# Shaping a minibinder against a PadR-like regulator

A tryptophan on a β-strand offers its broad indole ring at one side of this binding site, with arginines nearby and a helical surface beyond. It belongs to our target, a transcriptional regulator of the PadR-like family from Bacillota. Every structure and binding outcome here is a computer prediction, and none is a measurement.

Target sequence: MNAGPNRPPEAELALLLQTHTEKLIWPCLLFLLYRKPAHGYELIQSLNRMDLPEGEADPATIYRNLRRMEEEELVTSRWEAGPSGPARRLYHLTPAGKQALHLFAHLLREKKEKMEQFLRQYRELFPAGPAENGKEGE

Starting minibinder, 84 residues: SEEEEQEASDEELFEYMAEDLADYVKYLQRGAPADTVIEQARAYLPMMLAQLKDLVPNPAVYRRLAAEGRERLRGLIAEVRAAQ

In silico complex, binder last:
Amino acid sequence: MNAGPNRPPEAELALLLQTHTEKLIWPCLLFLLYRKPAHGYELIQSLNRMDLPEGEADPATIYRNLRRMEEEELVTSRWEAGPSGPARRLYHLTPAGKQALHLFAHLLREKKEKMEQFLRQYRELFPAGPAENGKEGE
Amino acid sequence: SEEEEQEASDEELFEYMAEDLADYVKYLQRGAPADTVIEQARAYLPMMLAQLKDLVPNPAVYRRLAAEGRERLRGLIAEVRAAQ
């Protein structure tokens, strides 16, 4: 199930990020912040529009992950004046967060390649049968 | 249980709110006198609650969030005054 042993030079970071490849919350948050800085509520709304496989983003979960990512120095936050009202916390991607985003893309690509290898072997065994047709709807 | 998981998630959201309020007060204290810190902290809580309202559709949870926020804010204000 897991990819074979492949530890890039950033092994400590890779080990941390591998615990976050089962759900897409961390890579998607880094991706959103790479595009632009954002407030926490905006990130939650954007995640919900992305239709993640784990379903709708729970606010407590997202804020916990943002706090955790800030502790790991993958994101940072500062208070910025809004269009009206008091200053609001704005999250930014750090240089380490950008590196983590690229490493996530590598880790997820490795998983995808292994899954594709399995599906190719499956198709060789079941190239065109009723069982294969039954799987097309799902 | 599902009830226990939901209560834990609600408690985490309360914890986030308390931490965010405290962080904002500390931010303000770097650049403003106590009276201004208190005034701006009092303005911040309604804004935070309004943003969370769309994310917390259960009215009972939202009301508890608002009550917890007011209690935490009172404590922070007391700390600001004591530091002067």
């Amino acid at each position: 199930m897991n990819a074979g042993p492949n530890r890039p030079p950033e092994a400590e970071l890779a080990l941390l990020l591998q615990t976050h490849t089962e759900k897409l919350i961390w890579p998607c948050l880094l991706f959103l912040l790479y595009r632009k800085p954002a407030h926490g509520y905006e990130l939650i709304q954007s995640l919900n529009r992305m239709d993640l496989p784990e379903g709708e983003a729970d606010p407590a979960t997202i804020y916990r992950n943002l706090r955790r990512m800030e502790e790991e120095e993958l994101v940072t936050s500062r208070w910025e004046a809004g269009p009206s009202g008091p200053a609001r916390r704005l999250y930014h991607l750090t240089p380490a967060g950008k590196q983590a985003l690229h490493l996530f893309a590598h880790l997820l690509r490795e998983k995808k390649e292994k899954m594709e290898q399995f599906l190719r072997q499956y198709r060789e065994l079941f190239p065109a049968g009723p069982a294969e047709n039954g799987k097309e709807g799902e | 249980s599902e009830e226990e998981e939901q209560e834990a998630s609600d408690e985490e959201l309360f914890e986030y709110m308390a931490e965010d309020l405290a962080d904002y007060v500390k931010y303000l204290q770097r650049g403003a006198p106590a009276d201004t810190v208190i005034e701006q902290a009092r303005a911040y809580l309604p804004m935070m609650l309004a943003q969370l309202k769309d994310l917390v559709p259960n009215p009972a949870v939202y009301r508890r969030l608002a009550a917890e926020g007011r209690e935490r804010l009172r404590g922070l204000i007391a700390e600001v005054r004591a530091a002067q």

The binder's first helix runs past the target's Ala60, Tyr63 and that tryptophan, Trp79, pairing acidic side chains with Arg64, Arg67 and Arg89. Its second helix reaches from the target's Pro86 to Tyr41. Each variant is made from, and compared with, the best design so far, called the baseline. Substitutions are always in the binder.

## 1. Asparagine in place of Asp20

This substitution brings a large predicted loss. Asp20, on the first helix, forms a salt bridge with the target's Arg89, while the similarly sized but neutral asparagine offers only a hydrogen bond. The charge appears to matter in this setting, and Asp20 stays.

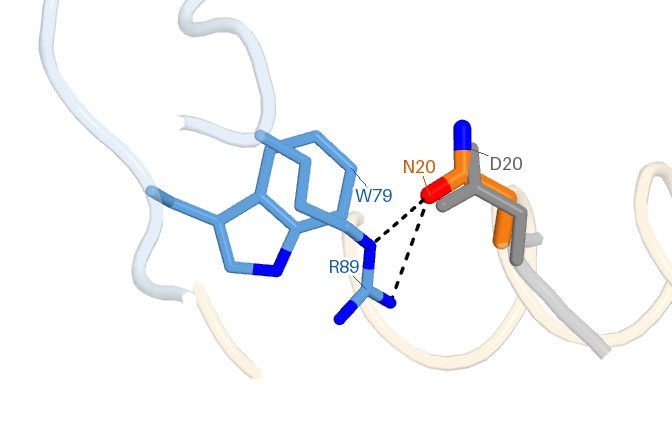
Asparagine (orange) in place of Asp20 (gray), with the target's Trp79 and Arg89 in blue. Here and below, any dashes link polar atoms that lie close in one sampled model; only those that persist from model to model count as bonds in the text.

## 2. Glutamate in place of Leu13

The predicted loss is large. Leu13, on the first helix, rests against the target's Ala60 and Tyr63, and with glutamate the binder has no reliable placement. Burying a charge against that nonpolar patch is a likely cause. The baseline stands.

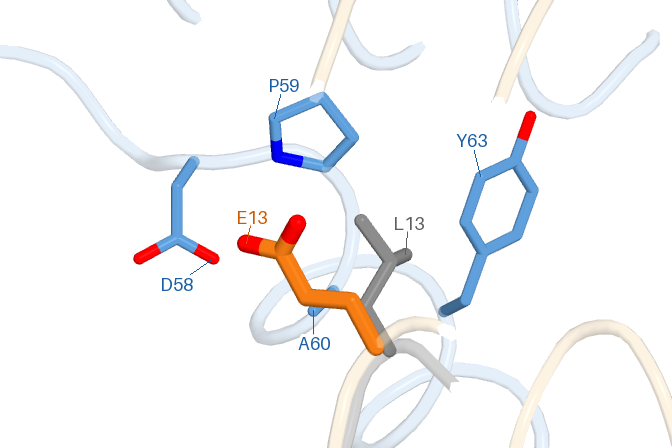
Glutamate in place of Leu13, near the target's Asp58, Pro59, Ala60 and Tyr63.

## 3. Phenylalanine in place of Leu13, leucine in place of Asp20

Together these give a large predicted loss and are dropped. No dependable bound arrangement emerges. The ring may crowd the target's Ala60 and Tyr63, and leucine cannot form a salt bridge with Arg89, so either could be responsible.

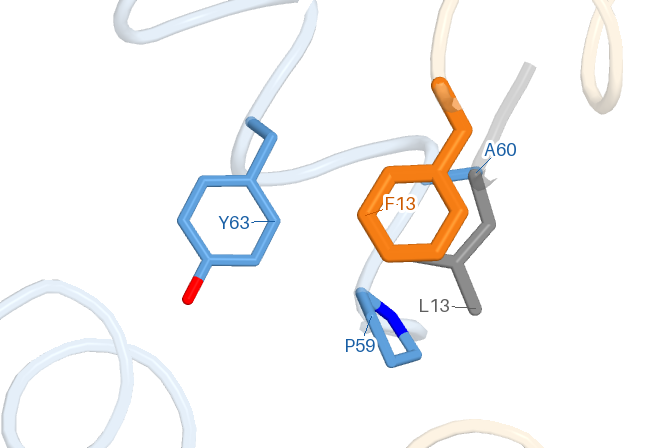
Phenylalanine in place of Leu13, beside the target's Pro59, Ala60 and Tyr63.

## 4. Proline in place of Ser9

A predicted loss follows. Ser9, early in the first helix, hydrogen-bonds to the target's Asp58, whereas proline only grazes Asp58 and Ala60. Removing the hydrogen-bond donor probably accounts for the cost, and serine is kept.

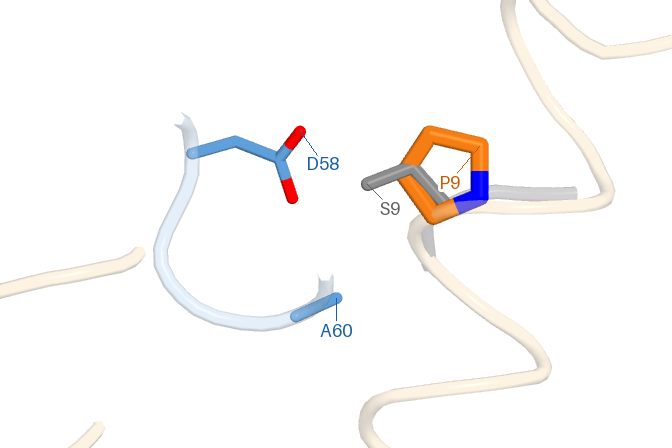
Proline in place of Ser9, with the target's Asp58 and Ala60.

## 5. Phenylalanine in place of Tyr24

Removing this hydroxyl yields a predicted gain. Tyr24, on the first helix, lies against the target's Trp79 and Ala87. Phenylalanine keeps the Trp79 contact, and the binder's Tyr44 acquires a hydrogen bond to the same tryptophan. A less polar ring may let this aromatic cluster settle more comfortably. Phe24 joins the baseline.

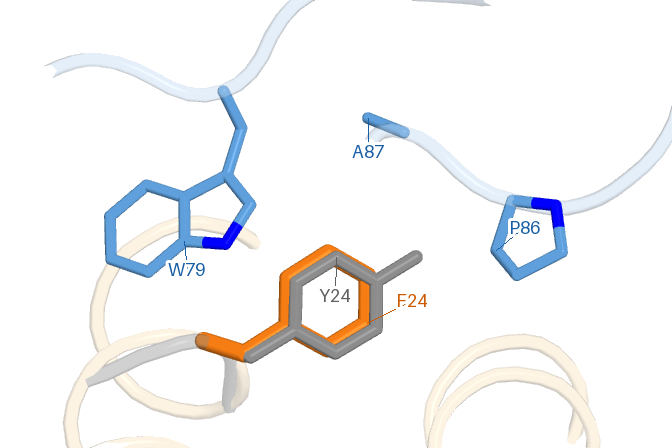
Phenylalanine in place of Tyr24, near the target's Trp79, Pro86 and Ala87.

## 6. Glutamate in place of Gln51

Predicted binding is essentially unchanged. At this second-helix position both side chains touch the target's Tyr41, and glutamate adds a salt bridge with Arg88. Charged groups must shed water to pair up, which may cancel the benefit. The baseline keeps Gln51.

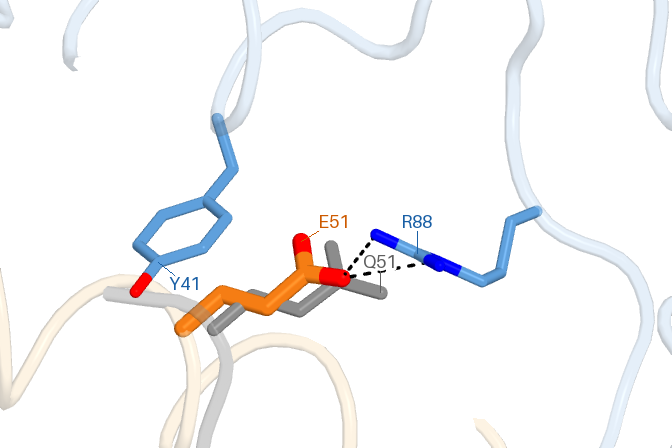
Glutamate in place of Gln51, with the target's Tyr41 and Arg88.

## 7. Asparagine in place of Asp20, glutamate in place of Asp23, aspartate in place of Gln40

The prediction stays about level, so the baseline is retained. Asn20 again has only a hydrogen bond to the target's Arg89. Glu23 keeps a salt bridge to Arg89 but gives up Arg67 and Trp79, and Asp40 loses a faint contact with the target's Pro86. Meanwhile the binder's Leu13 gains contact with the target's Pro59 and Ala60. Something evidently offsets the asparagine that was so costly alone, though the contacts do not single it out.

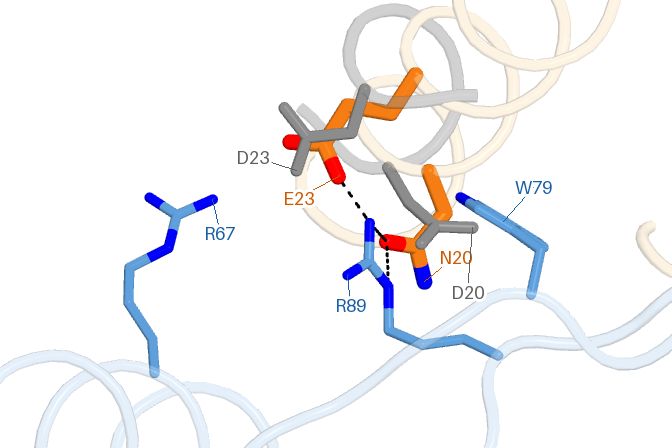
Glutamate in place of Asp23 and asparagine in place of Asp20, by the target's Arg67, Trp79 and Arg89.

## 8. Tyrosine in place of Phe24, valine in place of Thr36

This pair produces a predicted loss. The restored hydroxyl bonds to the backbone of the target's Ala87, but the binder's Tyr44 loses its hydrogen bond to Trp79. Position 36 has no lasting contact with the target in either form. Read alongside variant 5, this points to tyrosine as the likelier cause, despite its new hydrogen bond. Phe24 and Thr36 remain.

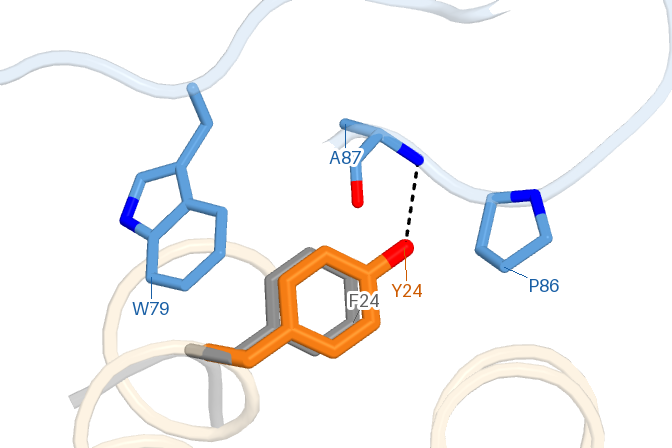
Tyrosine in place of Phe24, beside the target's Trp79, Pro86 and Ala87.

## 9. Leucine in place of Tyr16, glutamine in place of Asp20, methionine in place of Gln51

The result is a predicted gain. Tyr16, on the first helix, touches only the target's Tyr63, while leucine fits against Ala60, Tyr63 and Arg64. Gln20 trades the Arg89 salt bridge for a hydrogen bond to the target's Tyr91, and Met51 stays on Tyr41. The binder's Glu12 and Leu13 also gain contact with Ala60, suggesting a more closely seated helix. The credit cannot be divided, and all three substitutions enter the baseline.

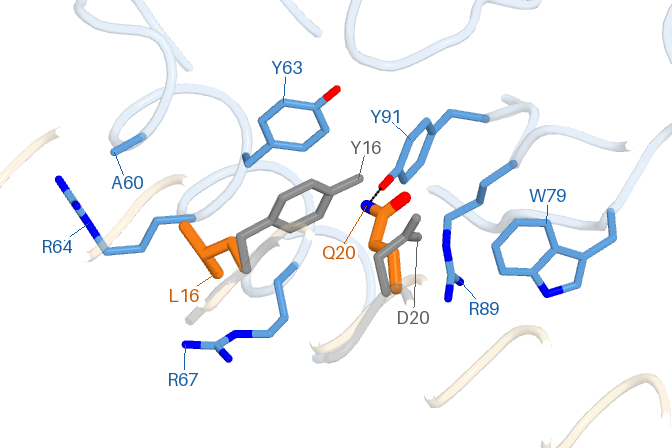
Leucine in place of Tyr16 and glutamine in place of Asp20, with target residues including Ala60, Tyr63, Arg64, Arg89 and Tyr91.

## 10. Glycine in place of Leu13, aspartate in place of Leu16, isoleucine in place of Phe24

A large predicted loss rules this set out. The binder cannot be placed with confidence, so the explanation rests on chemistry. Glycine and aspartate strip away nonpolar cover for the target's Ala60 and Tyr63, glycine also tends to weaken helices, and isoleucine removes an aromatic partner of Trp79.

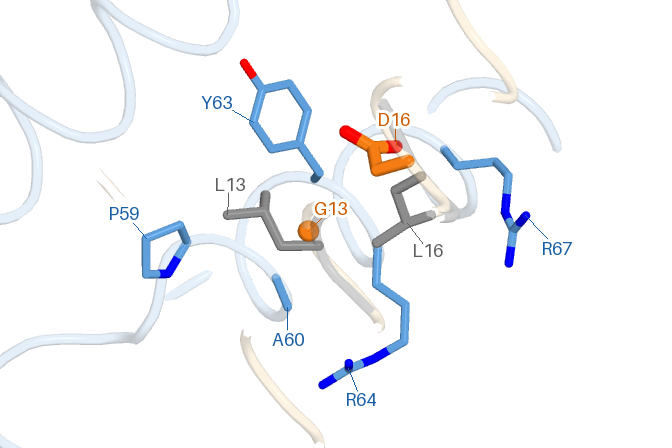
Aspartate in place of Leu16 and glycine in place of Leu13, laid onto the earlier design's pose by the target's Pro59, Ala60, Tyr63, Arg64 and Arg67.

## 11. Serine in place of Gln20

Shortening this side chain leads to a predicted loss. The hydrogen bond to the target's Tyr91 disappears, and serine merely brushes Arg67, Trp79 and Arg89. It seems too short to secure a polar partner, and a regained salt bridge from the binder's Asp23 to Arg67 does not make up the difference. Gln20 stays.

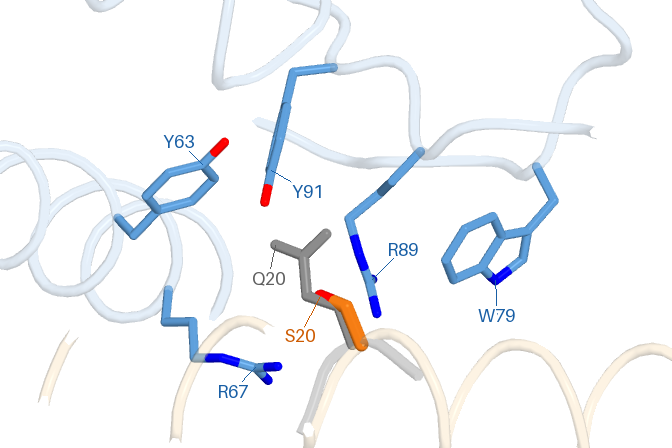
Serine in place of Gln20, near the target's Arg67, Trp79, Arg89 and Tyr91.

## 12. Methionine in place of Leu13, glutamate in place of Tyr44, valine in place of Asp54

The variant suffers a large predicted loss and is set aside. In the baseline, Leu13 covers the target's Pro59, Ala60 and Tyr63, Tyr44 leans on Trp79, and Asp54 hydrogen-bonds to Tyr41. With all these regions altered, no trustworthy complex emerges, and the blame cannot be assigned.

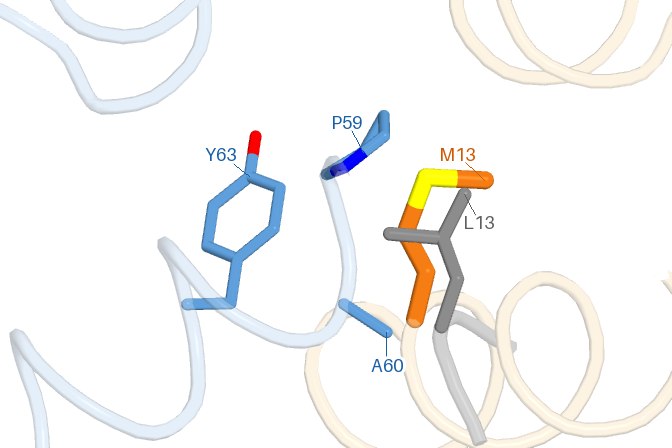
Methionine in place of Leu13, with the target's Pro59, Ala60 and Tyr63.

## 13. Phenylalanine in place of Leu16, aspartate in place of Gln20

Here the prediction is a large loss. Phe16 holds the target's Tyr63 but lets go of Ala60 and Arg64. Asp20 exchanges the Tyr91 hydrogen bond for the Arg89 salt bridge, and the binder's Asp54 loses its hydrogen bond to Tyr41. Since aspartate served well earlier, the rigid ring is the stronger suspect, though it is not tested alone. Neither substitution is kept.

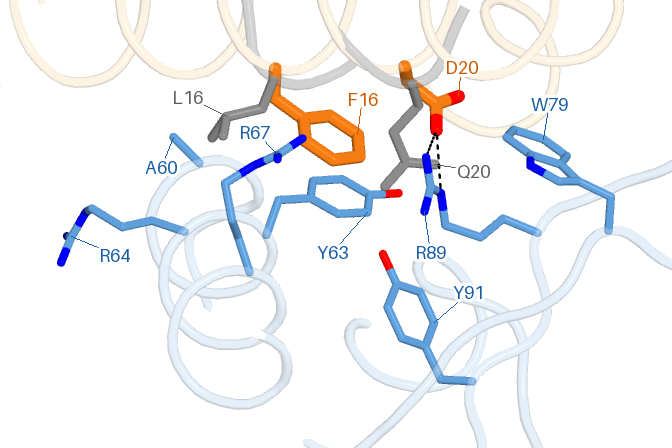
Phenylalanine in place of Leu16 and aspartate in place of Gln20, with target residues including Ala60, Tyr63, Arg64, Arg89 and Tyr91.

## 14. Aspartate in place of Gln20, glutamate in place of Met51

These two acids deliver a predicted gain. Asp20 gives up the target's Tyr91 and bridges both Arg67 and Arg89, while Glu51 keeps the Tyr41 contact and pairs with Arg88. Elsewhere, the backbone of the binder's Leu16 bonds to Arg67, its Met17 reaches Tyr63, and its Asp54 bonds to Gln45. Matching the target's positive charges plausibly helps, although neither acid is isolated here. Both are carried into the baseline.

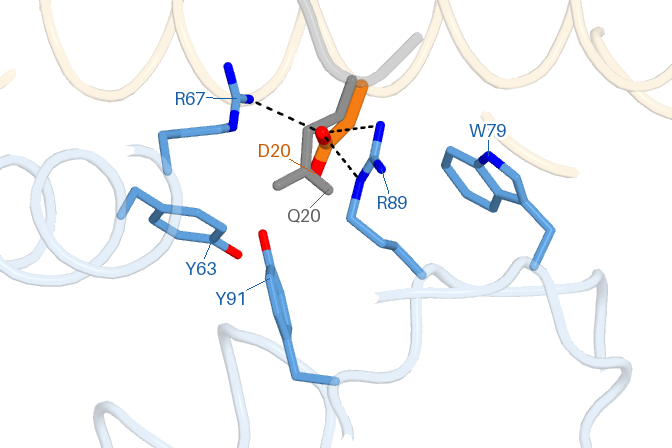
Aspartate in place of Gln20, near the target's Arg67, Arg89 and Tyr91.

## 15. Methionine in place of Leu13, valine in place of Leu16

Exchanging both leucines causes a predicted loss. Met13 meets the same target residues as leucine, but Val16 loses Ala60 and the backbone hydrogen bond to Arg67. The binder's Asp20 also parts from Arg67. Valine is shorter and less suited to a helix, which may loosen the fit, though methionine could contribute too. The leucines stay.

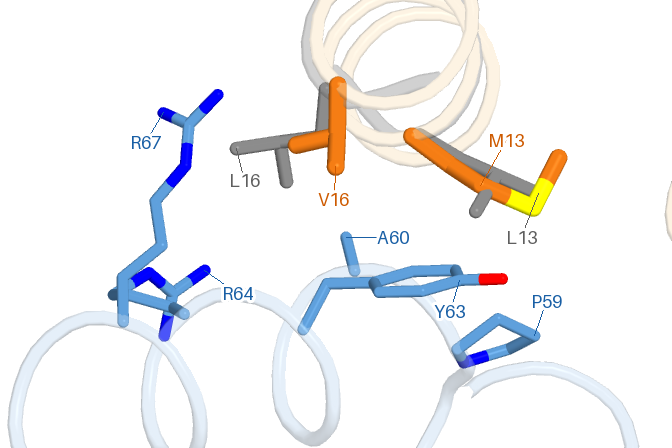
Methionine in place of Leu13 and valine in place of Leu16, by the target's Pro59, Ala60, Tyr63 and Arg67.

## 16. Tryptophan in place of Leu13, glutamate in place of Asp23, tyrosine in place of Asp54

The combination incurs a large predicted loss and is discarded. Its position on the target is uncertain. Tryptophan may be too bulky for the patch around the target's Pro59, and tyrosine may disrupt the hydrogen bonds that Asp54 makes to Tyr41 and Gln45. Glu23, tolerated in variant 7, is a less likely cause.

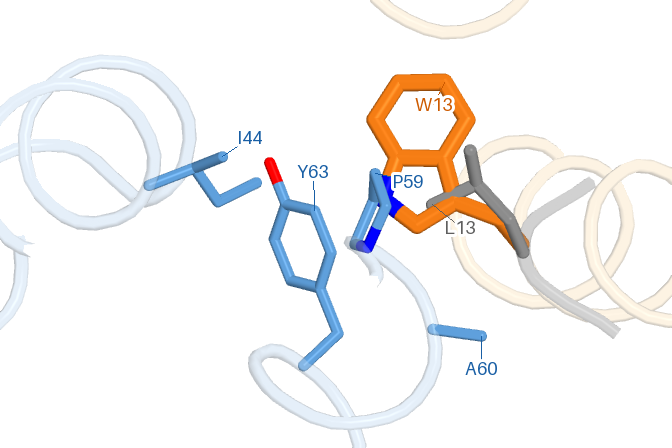
Tryptophan in place of Leu13, with the target's Ile44, Pro59, Ala60 and Tyr63.

## 17. Tyrosine in place of Leu16, glutamine in place of Glu51, glutamate in place of Gly75

A large loss is predicted, and the baseline holds. Tyr16 touches only the target's Tyr63, Gln51 forfeits the Arg88 salt bridge, and the binder's Asp20 loses Arg67. Position 75, on the third helix, makes no sustained target contact before or after. Reduced packing and charge pairing probably combine, though an effect on the binder's own fold remains possible.

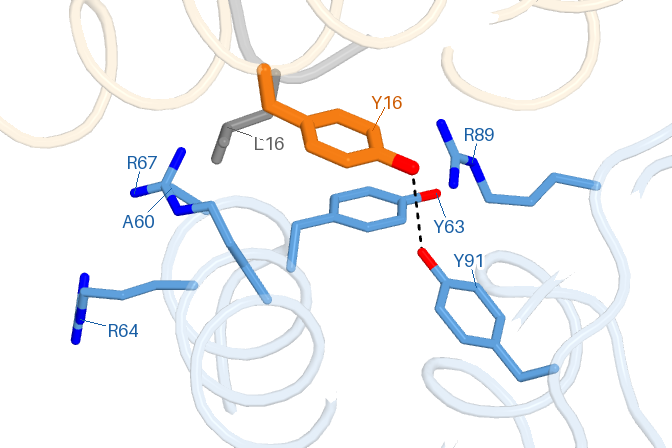
Tyrosine in place of Leu16, with target residues including Ala60, Tyr63, Arg64 and Arg67.

## 18. Tyrosine in place of Leu16, phenylalanine in place of Met17

No appreciable change is predicted. This time Tyr16 lies along the target's Tyr63, Arg64 and Arg67 and preserves the backbone hydrogen bond to Arg67, while Phe17 takes over methionine's contact with Tyr63. An aromatic ring at position 16 thus seems acceptable with suitable neighbours. The baseline keeps Leu16 and Met17.

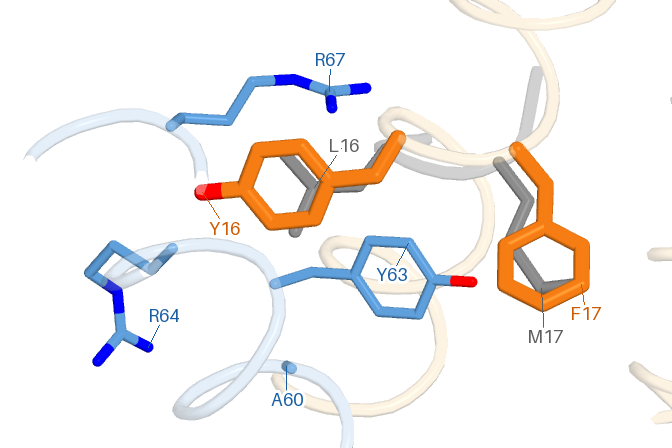
Tyrosine in place of Leu16 and phenylalanine in place of Met17, beside the target's Ala60, Tyr63, Arg64 and Arg67.

## 19. Leucine in place of Met47, tryptophan in place of Asp54

These second-helix substitutions give a predicted loss and are not adopted. Leu47 still touches the target's Pro86 but falls short of Arg88. Trp54 finds no stable partner, abandoning the hydrogen bonds to the target's Tyr41 and Gln45. Either change could explain the decline.

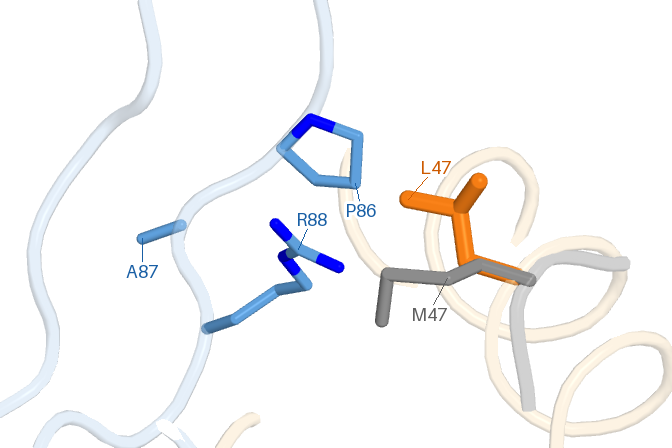
Leucine in place of Met47, near the target's Pro86, Ala87 and Arg88.

## What this target wants from a binder

The best design overall is variant 14, a large predicted gain over the start, with a confidently modelled interface. It carries leucine in place of Tyr16, phenylalanine in place of Tyr24 and glutamate in place of Gln51, with position 20 back at its original aspartate.

Final sequence: SEEEEQEASDEELFELMAEDLADFVKYLQRGAPADTVIEQARAYLPMMLAELKDLVPNPAVYRRLAAEGRERLRGLIAEVRAAQ

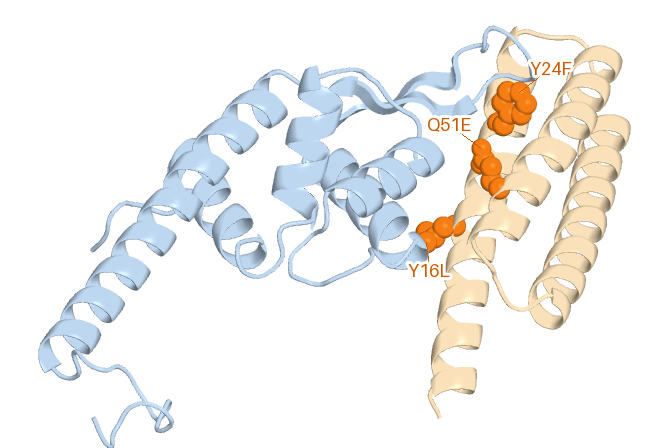
The whole final complex, with the target pale blue, the binder pale orange and the side chains that differ from the start as orange spheres.

The predictions favor leucines at binder positions 13 and 16, covering the target's Ala60 and Tyr63. Around the target's Trp79 they favor phenylalanine at position 24, accompanied by the binder's Tyr27 and Tyr44. The binder's Met47 and Leu55 extend the nonpolar contact to the target's Pro86 and Tyr41, respectively.

They also favor acids facing the target's arginines: Glu12 to Arg64, Glu19 to Arg67, Asp20 to Arg67 and Arg89, Asp23 to Arg89, and Glu51 to Arg88. The value of such a pairing depends on its surroundings, since Glu51 alone changes little and some combinations tolerate a neutral amide at position 20. Small polar side chains complete the interface, with Ser9 bonding to the target's Asp58 and Asp54 to its Tyr41 and Gln45.

The clearest thing to avoid is disturbing the binder's Leu13. Every variant replacing it shows a predicted loss, although only glutamate is tested alone. The predictions also discourage proline at position 9, serine at 20 and tyrosine at 24. On the weaker evidence of combined substitutions, they discourage hydrophobic or aromatic replacements for Asp54, and rings at position 16 that reach only the target's Tyr63.